User: The target is a Trm112 family protein from Candidatus Marsarchaeota group 2.

Target sequence: MKQWLMDILQCPICRNDKLSLRTIEVNGEEIMWGVILCDACKRWFPIINSIPHMLPDEFRKNEDKEFAERVSKLLKGITLELRPPRYKISDDIR

Starting binder: QKNSKFESITFTFPVGGGEGIVLVFIRKETFPSEESRKEIIRLIRKAIDEAAEKVKGLPEEEAIKKAAEYIVKNYPELSDALVIHDGKLIFFIN

In silico complex, binder last:
């Protein structure tokens, strides 16, 4: 996925367009791994192998656990929850 | 959604004993002729047909994820345009 797609995407839960991006891995302009965060409902959505997975809660599976654990190791100050898939921002790191 | 800046096309492919939905949104300014749009649609149809063969026998939800992964790996020209949204494959051709 490239950055411009963030201007088009909407949260599949609340249809809010106030989305944030946290990148984990890029290849040139292509975002390979990352997380999309909804500012309104606090849901998170993975970018896996350049594909955003904008899925409602009932479509979320146990694979989210492995993704959330990877994010915890790579992105400081973000905790990804699973059921429901919400995020929290921590300010304990400078 | 109908947007005057985009041409939209819908088609399906077989997954999990049912049909997976594909939506294609093509920016009219970038693809002003019907001939230019037909070429990108043929490429997407070819990619989807190949992916459908690779995901035969998988449950619909897994099949859609695996189909998307196949397409971004084997059709890099489509990789920045593909989203999984509400269980559908969506191509944004900008």
């Amino acid at each position: 996925m490239k950055q411009w797609l963030m201007d088009i995407l909407q949260c599949p839960i609340c249809r809010n367009d106030k989305l944030s991006l946290r990148t984990i891995e890029v290849n040139g302009e292509e975002i390979m791994w990352g997380v999309i965060l909804c500012d309104a409902c606090k849901r998170w959505f993975p970018i896996i192998n350049s594909i955003p997975h904008m899925l409602p809660d009932e479509f979320r599976k146990n694979e989210d656990k492995e993704f959330a654990e990877r994010v915890s190791k790579l992105l400081k100050g973000i905790t990804l929850e699973l059921r429901p898939p919400r995020y929290k921002i921590s300010d304990d790191i400078r | 959604q109908k947007n005057s800046k985009f041409e939209s096309i819908t088609f399906t492919f077989p997954v999990g004993g049912g049909e997976g939905i594909v939506l294609v949104f093509i920016r009219k300014e970038t693809f002003p002729s019907e001939e230019s749009r037909k070429e990108i649609i043929r490429l997407i149809r070819k990619a989807i047909d190949e992916a459908a063969e690779k995901v035969k026998g998988l449950p619909e939800e897994e099949a859609i994820k695996k189909a998307a992964e196949y397409i971004v790996k084997n059709y890099p020209e489509l990789s920045d345009a593909l989203v999984i949204h509400d269980g559908k494959l969506i191509f944004f051709i900008n």

All structures and outcomes here are computed predictions, with no binding measurements behind them. What does Asp80Asn + Ile84Tyr do to the binder?

Advisor: It is predicted to be damaging, so the starting design remains the running best. Asp80, in helix 3, forms a salt bridge with target Lys2. Ile84, in strand 3, rests against target Ile51 and His53, while its backbone hydrogen-bonds to target Pro52 and Met54. The mutant cannot be placed reliably. Asparagine removes a charge and tyrosine adds bulk, and either could be responsible.

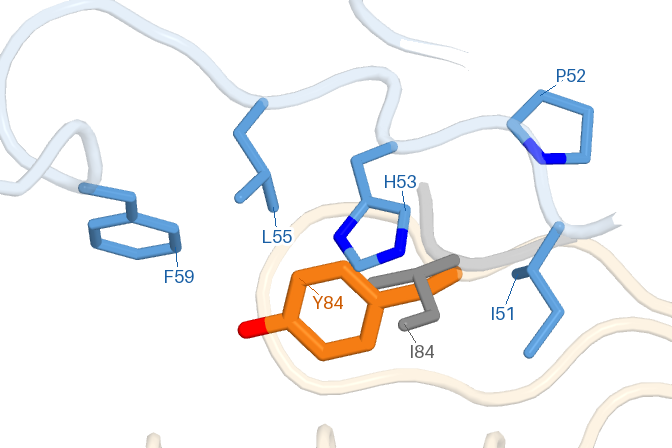
Ile84Tyr overlaid on the earlier pose near target Ile51 and His53, with the old side chain gray, the new one orange and target residues blue. Only one of the repeated predictions is pictured each time, with dashes for its possible hydrogen bonds; some don't hold up in repeat predictions, and the text doesn't count them.

User: What about Val83Leu + Ile84Ser?

Advisor: Predicted affinity decreases, and the binding position becomes uncertain. Val83, also in strand 3, sits against target Leu5, Leu9 and Pro52. Leucine may crowd that nonpolar patch, while small, polar serine would cover less of target Ile51.

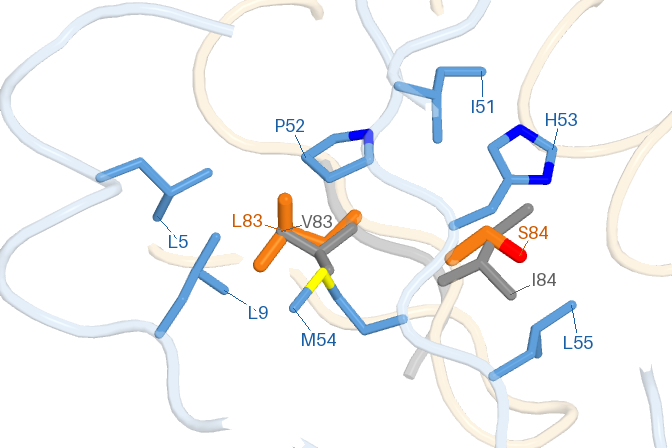
Val83Leu + Ile84Ser overlaid on the earlier pose near target Leu5, Leu9 and Ile51.

User: And Ala68Lys + Ile84Ala?

Advisor: This is computed to be unfavorable, with no dependable placement. Ala68, in helix 2, only grazes target Ile51. The pair puts a charge near that hydrophobic residue and trims its partner at 84, plausibly a poor exchange.

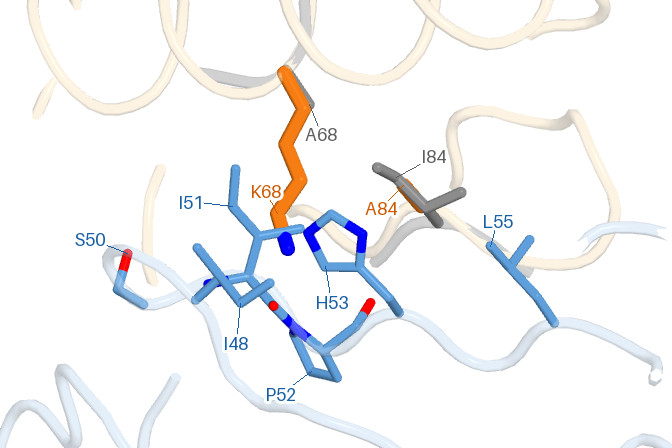
Ala68Lys + Ile84Ala overlaid on the earlier pose near target Ile51 and His53.

User: How does Glu69Phe + Ile84Val fare?

Advisor: It is less likely to bind, by the model. Glu69, in helix 2, makes marginal contact with target Ile51. Valine keeps isoleucine's branching with one carbon fewer, yet no clear binding mode emerges. The new aromatic ring could equally be the cause.

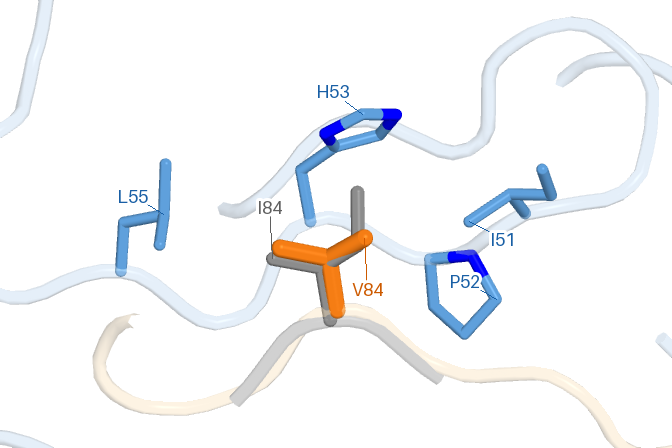
Ile84Val beside target Ile51 and His53.

User: What happens with Glu61Arg + Glu69Asp?

Advisor: Predicted affinity decreases, and the complex is poorly defined. The binder's Glu61, in helix 2, touches target Phe59 and forms a salt bridge with target Lys61. Arginine could turn that attraction into repulsion, though the shorter acid at 69 may also matter.

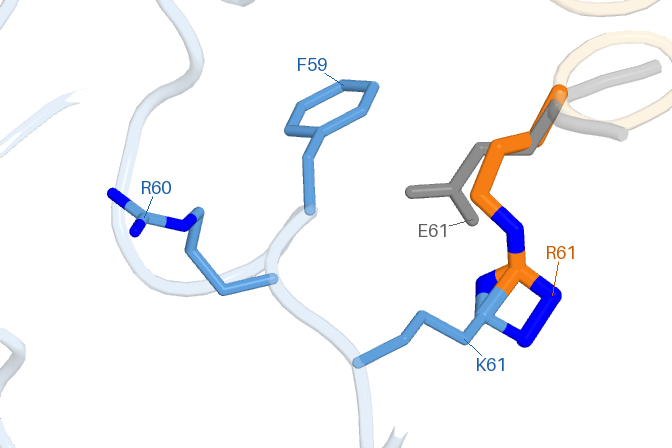
Glu61Arg beside target Phe59 and Lys61.

User: And Phe92Tyr + Asn94Gln?

Advisor: The pair is predicted to be advantageous and becomes the running best. In strand 4, Tyr92 lies against target Trp4, Leu5 and Ile8, as phenylalanine does. At the chain's end, Gln94 keeps asparagine's contact with target Trp4. An aromatic ring suits this hydrophobic helix face, but the unchanged partners leave the gain unexplained.

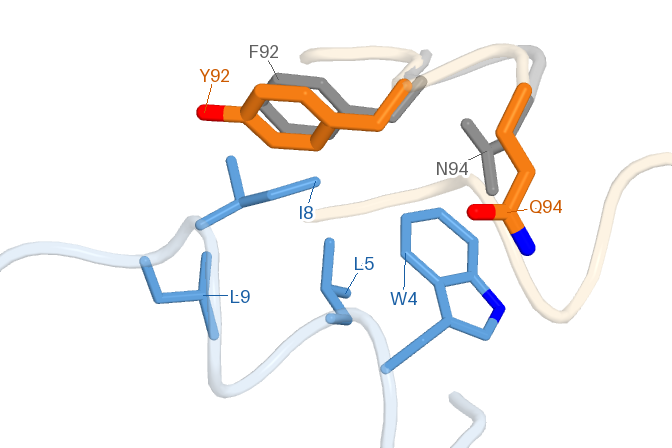
Phe92Tyr + Asn94Gln beside target Trp4, Leu5 and Ile8.

User: What does Lys65Arg + Ile84Leu do?

Advisor: It is much less likely to bind than the running best, by the model. Lys65, in helix 2, touches target His53, as does Ile84. The edits preserve charge and hydrophobicity, yet no trustworthy arrangement appears. Altered shapes around that histidine may contribute.

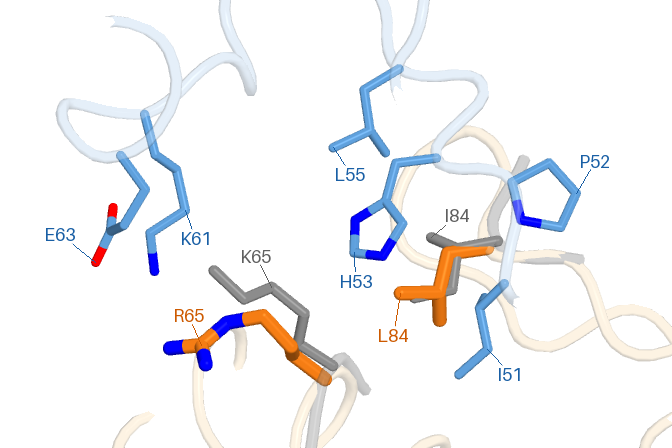
Lys65Arg + Ile84Leu beside target Ile51 and His53.

User: How about Glu61Asn + Val83Thr?

Advisor: This is computed to be strongly unfavorable, and the placement is unreliable. Asparagine lacks the charge to pair with target Lys61. Threonine resembles valine in shape but brings a hydroxyl toward target Leu5, Leu9 and Pro52. Either could be costly.

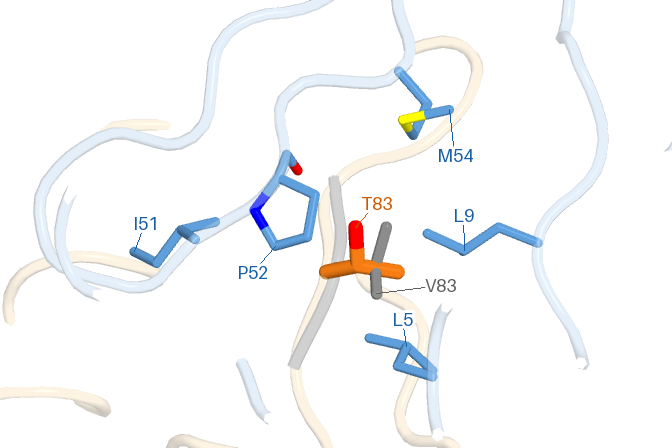
Val83Thr overlaid on the earlier pose near target Leu5, Leu9 and Pro52.

User: And Ile84Leu + Asp86Glu?

Advisor: Predicted affinity decreases sharply. Asp86, in the loop after strand 3, makes a backbone hydrogen bond to target Met54. Both edits thus fall where the two backbones pair, but without a dependable complex the cause is unclear.

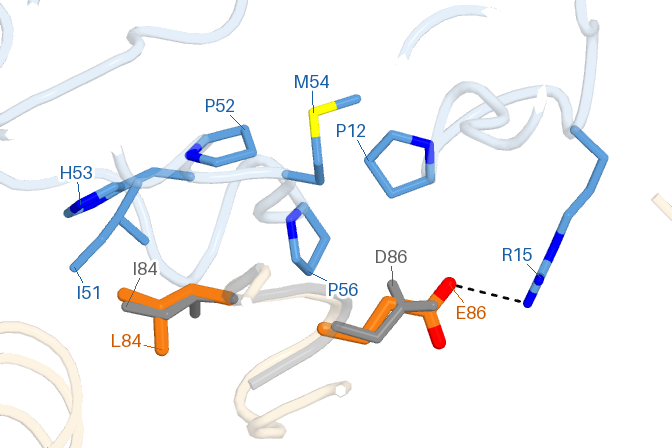
Ile84Leu + Asp86Glu near target Arg15, Ile51 and Met54.

User: What about Lys65Arg + Asp86Glu?

Advisor: The mutant is predicted to be damaging, though less severely. Arg65 still touches target His53. The longer Glu86 keeps the backbone bond, reaches target Pro12 and gains a salt bridge with target Arg15. Meanwhile, binder Phe6 loses contact with target Ile8. A new salt bridge evidently does not guarantee a better prediction.

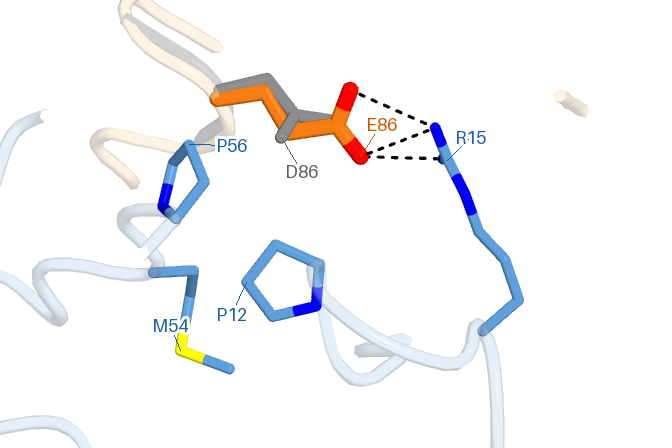
Asp86Glu beside target Pro12, Arg15 and Met54.

User: How does Ala68Leu + Ile84Leu do?

Advisor: It is far less likely to bind, by the model, and has no settled position. Both sites border target Ile51. Leucine matches its hydrophobic character, so the difficulty may be added bulk at 68 or shifted branching at 84.

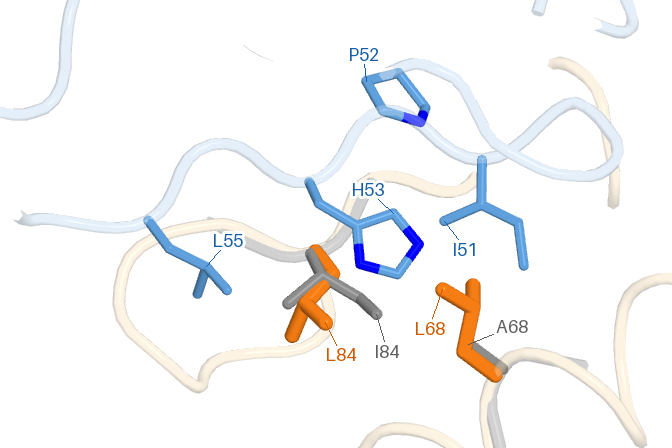
Ala68Leu + Ile84Leu overlaid on the earlier pose near target Ile51 and His53.

User: And Gln1His + Val83Met?

Advisor: Predicted affinity decreases greatly, leaving the complex uncertain. The binder's terminal Gln1 only brushes target Gln10. Methionine is longer than valine and may fit poorly against target Leu5, Leu9 and Pro52, although its effect is not isolated.

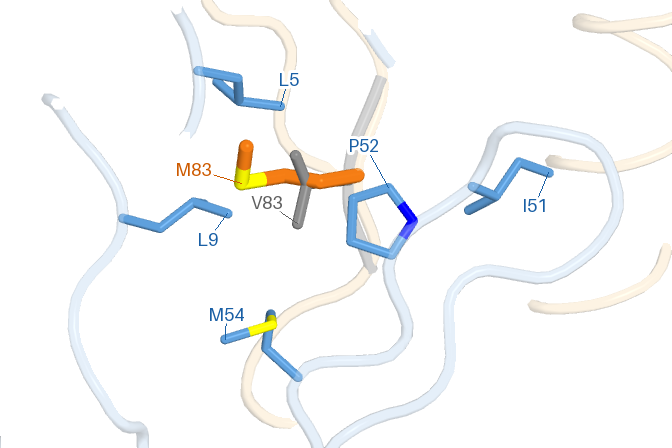
Val83Met overlaid on the earlier pose near target Leu5, Leu9 and Pro52.

User: What comes of Val72Met + Leu82Gly?

Advisor: It is computed to be highly unfavorable, with no reliable placement. Val72, in helix 2, contacts target Ile51, and Leu82, in strand 3, skims target Ser50, Ile51 and Pro52. Glycine could loosen the strand, or methionine could crowd that isoleucine.

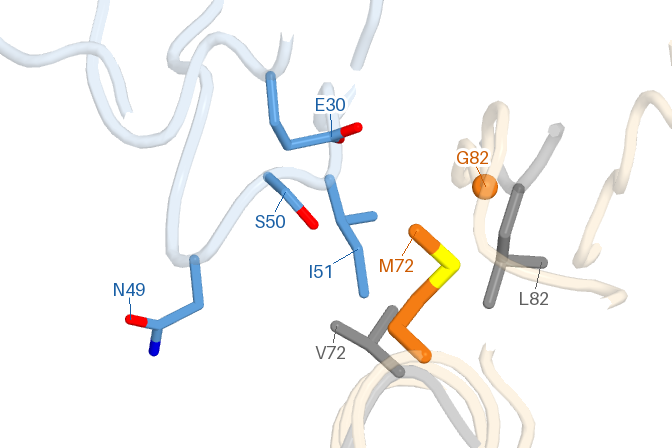
Val72Met + Leu82Gly beside target Ser50 and Ile51.

User: What about His85Tyr + Asp86Glu?

Advisor: Predicted affinity increases greatly, making this the running best. In strand 3, Tyr85 keeps histidine's hydrogen bond to the backbone of target Gln10 and its contacts with target Pro12 and Met54, and adds a hydrogen bond to target Arg15. Glu86 retains its backbone bond and again reaches that proline and arginine, while binder Phe6 again leaves target Ile8. Since Asp86Glu brings no gain alongside Lys65Arg, the benefit may come from tyrosine or from both residues engaging the arginine together.

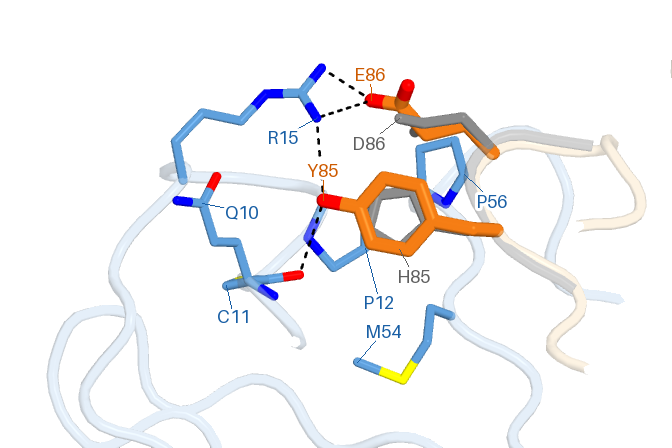
His85Tyr + Asp86Glu beside target Gln10, Pro12, Arg15 and Met54.

User: And Lys65Arg + Ile90Val?

Advisor: This is computed to be favorable and is carried forward as the running best. Arg65 touches target His53 just as lysine does, and position 90, in strand 4, has no lasting target contact either way. The contacts do not explain the gain, and earlier mutants with Arg65 fare worse, so arginine cannot simply be credited.

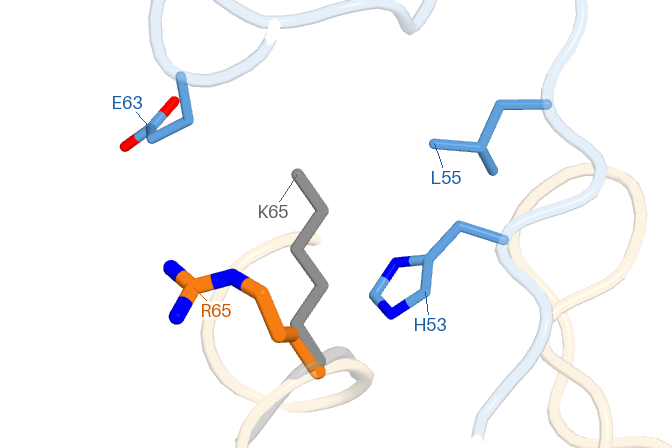
Lys65Arg beside target His53, Leu55 and Glu63.

User: How does Ile84Gly + Glu86Asp fare?

Advisor: It is predicted to be severely damaging, and the binding mode becomes doubtful. Glycine removes the side chain covering target Ile51 and His53 and may loosen the paired strand. Aspartate is probably too short to reach target Arg15.

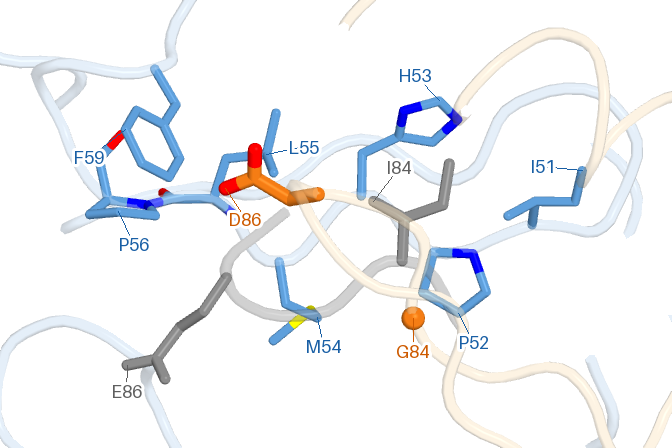
Ile84Gly + Glu86Asp overlaid on the earlier pose near target Ile51, His53 and Met54.

User: What does Gly20Leu + Glu86Lys do?

Advisor: The mutant is much less likely to bind, by the model, and cannot be positioned with confidence. Lysine replaces the salt bridge partner of target Arg15 with a like charge. Gly20, in strand 2, makes no consistent target contact, but leucine there could disturb the binder's fold.

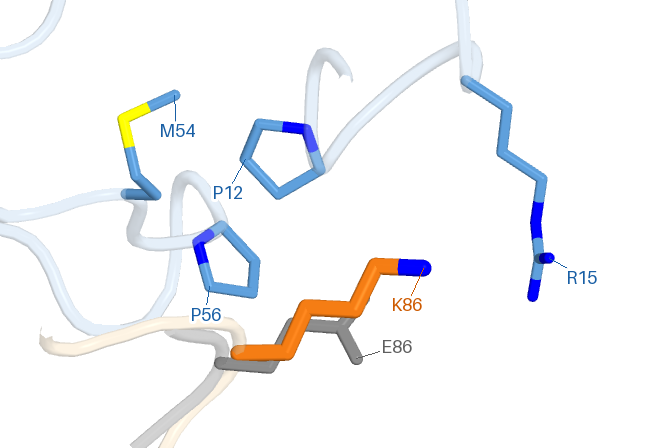
Glu86Lys beside target Pro12 and Arg15.

User: And Glu60Arg + Ile84Leu?

Advisor: Predicted affinity decreases. Position 60, in helix 2, has no stable target contact before or after. Leu84 keeps isoleucine's partners and backbone bonds, so leucine can be accommodated. Binder Glu61 gains contact with target Phe59, but binder Ala68 loses target Ile51, and binder Asp80 comes near the like-charged target Glu30. Those last two shifts may be the cost.

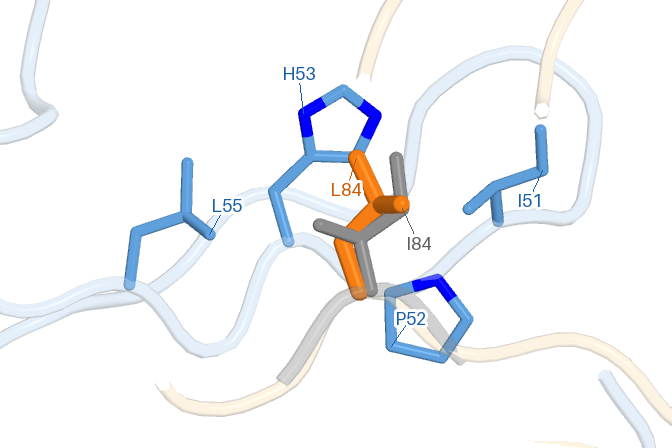
Ile84Leu beside target Ile51, Pro52 and His53.

User: What about Thr30Ser + Ile84Leu?

Advisor: It is computed to be unfavorable. The binder's loop position 30 makes no regular target contact with either residue. Leu84 again keeps its contacts, and binder Val83 gains target Met54, but binder Ala68 again loses target Ile51. That repeated loss suggests leucine subtly changes the fit there.

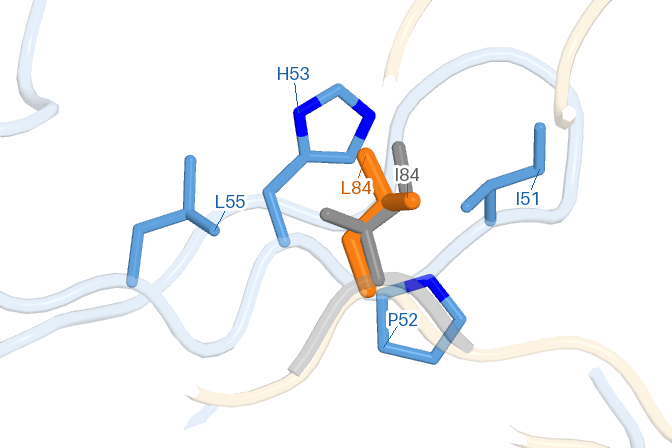
Ile84Leu beside target Ile51, His53 and Leu55.

User: Which design comes out best overall?

Advisor: The one carrying Phe92Tyr + Asn94Gln, His85Tyr + Asp86Glu and Lys65Arg + Ile90Val. Its predicted affinity is far above the start's, and its interface is modelled with confidence.

Final binder: QKNSKFESITFTFPVGGGEGIVLVFIRKETFPSEESRKEIIRLIRKAIDEAAEKVKGLPEEEAIRKAAEYIVKNYPELSDALVIYEGKLVFYIQ

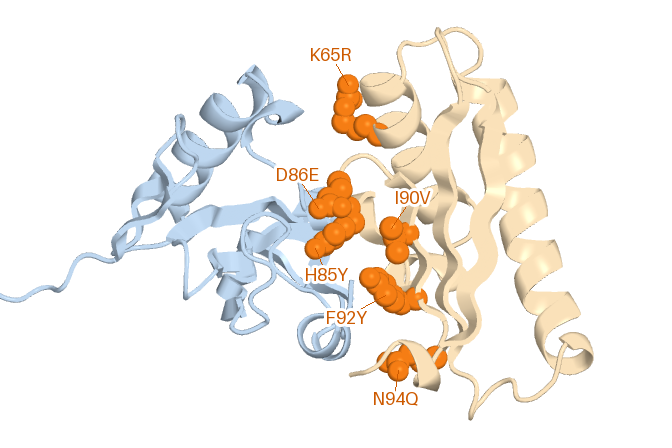
The final complex, with the target pale blue, the binder pale orange and side chains that differ from the start as orange spheres.

User: What does this target want from a binder?

Advisor: The predictions favor a strand and loop, binder positions 83 to 86, whose backbone pairs with target Pro52 and Met54. They prefer compact, nonpolar Val83 against target Leu5, Leu9 and Pro52, and Ile84 against target Ile51 and His53. Next to these, aromatic Tyr85 and the long acid Glu86 both engage target Pro12 and Arg15.

Around that core, the favored binder covers target Trp4 and Ile8 with Tyr92 and Gln94, meets target Ile51 with small, nonpolar Ala68 and Val72, and touches target His53 with Arg65. Its acids Glu61 and Asp80 pair with target Lys61 and Lys2, respectively.

The predictions disfavor every mutant that replaces Val83 or Ile84, even conservatively, as well as those that enlarge 68 or 72, or neutralize or reverse the acids at 61, 80 or 86. All edits come in pairs, so these preferences for single positions remain inferences.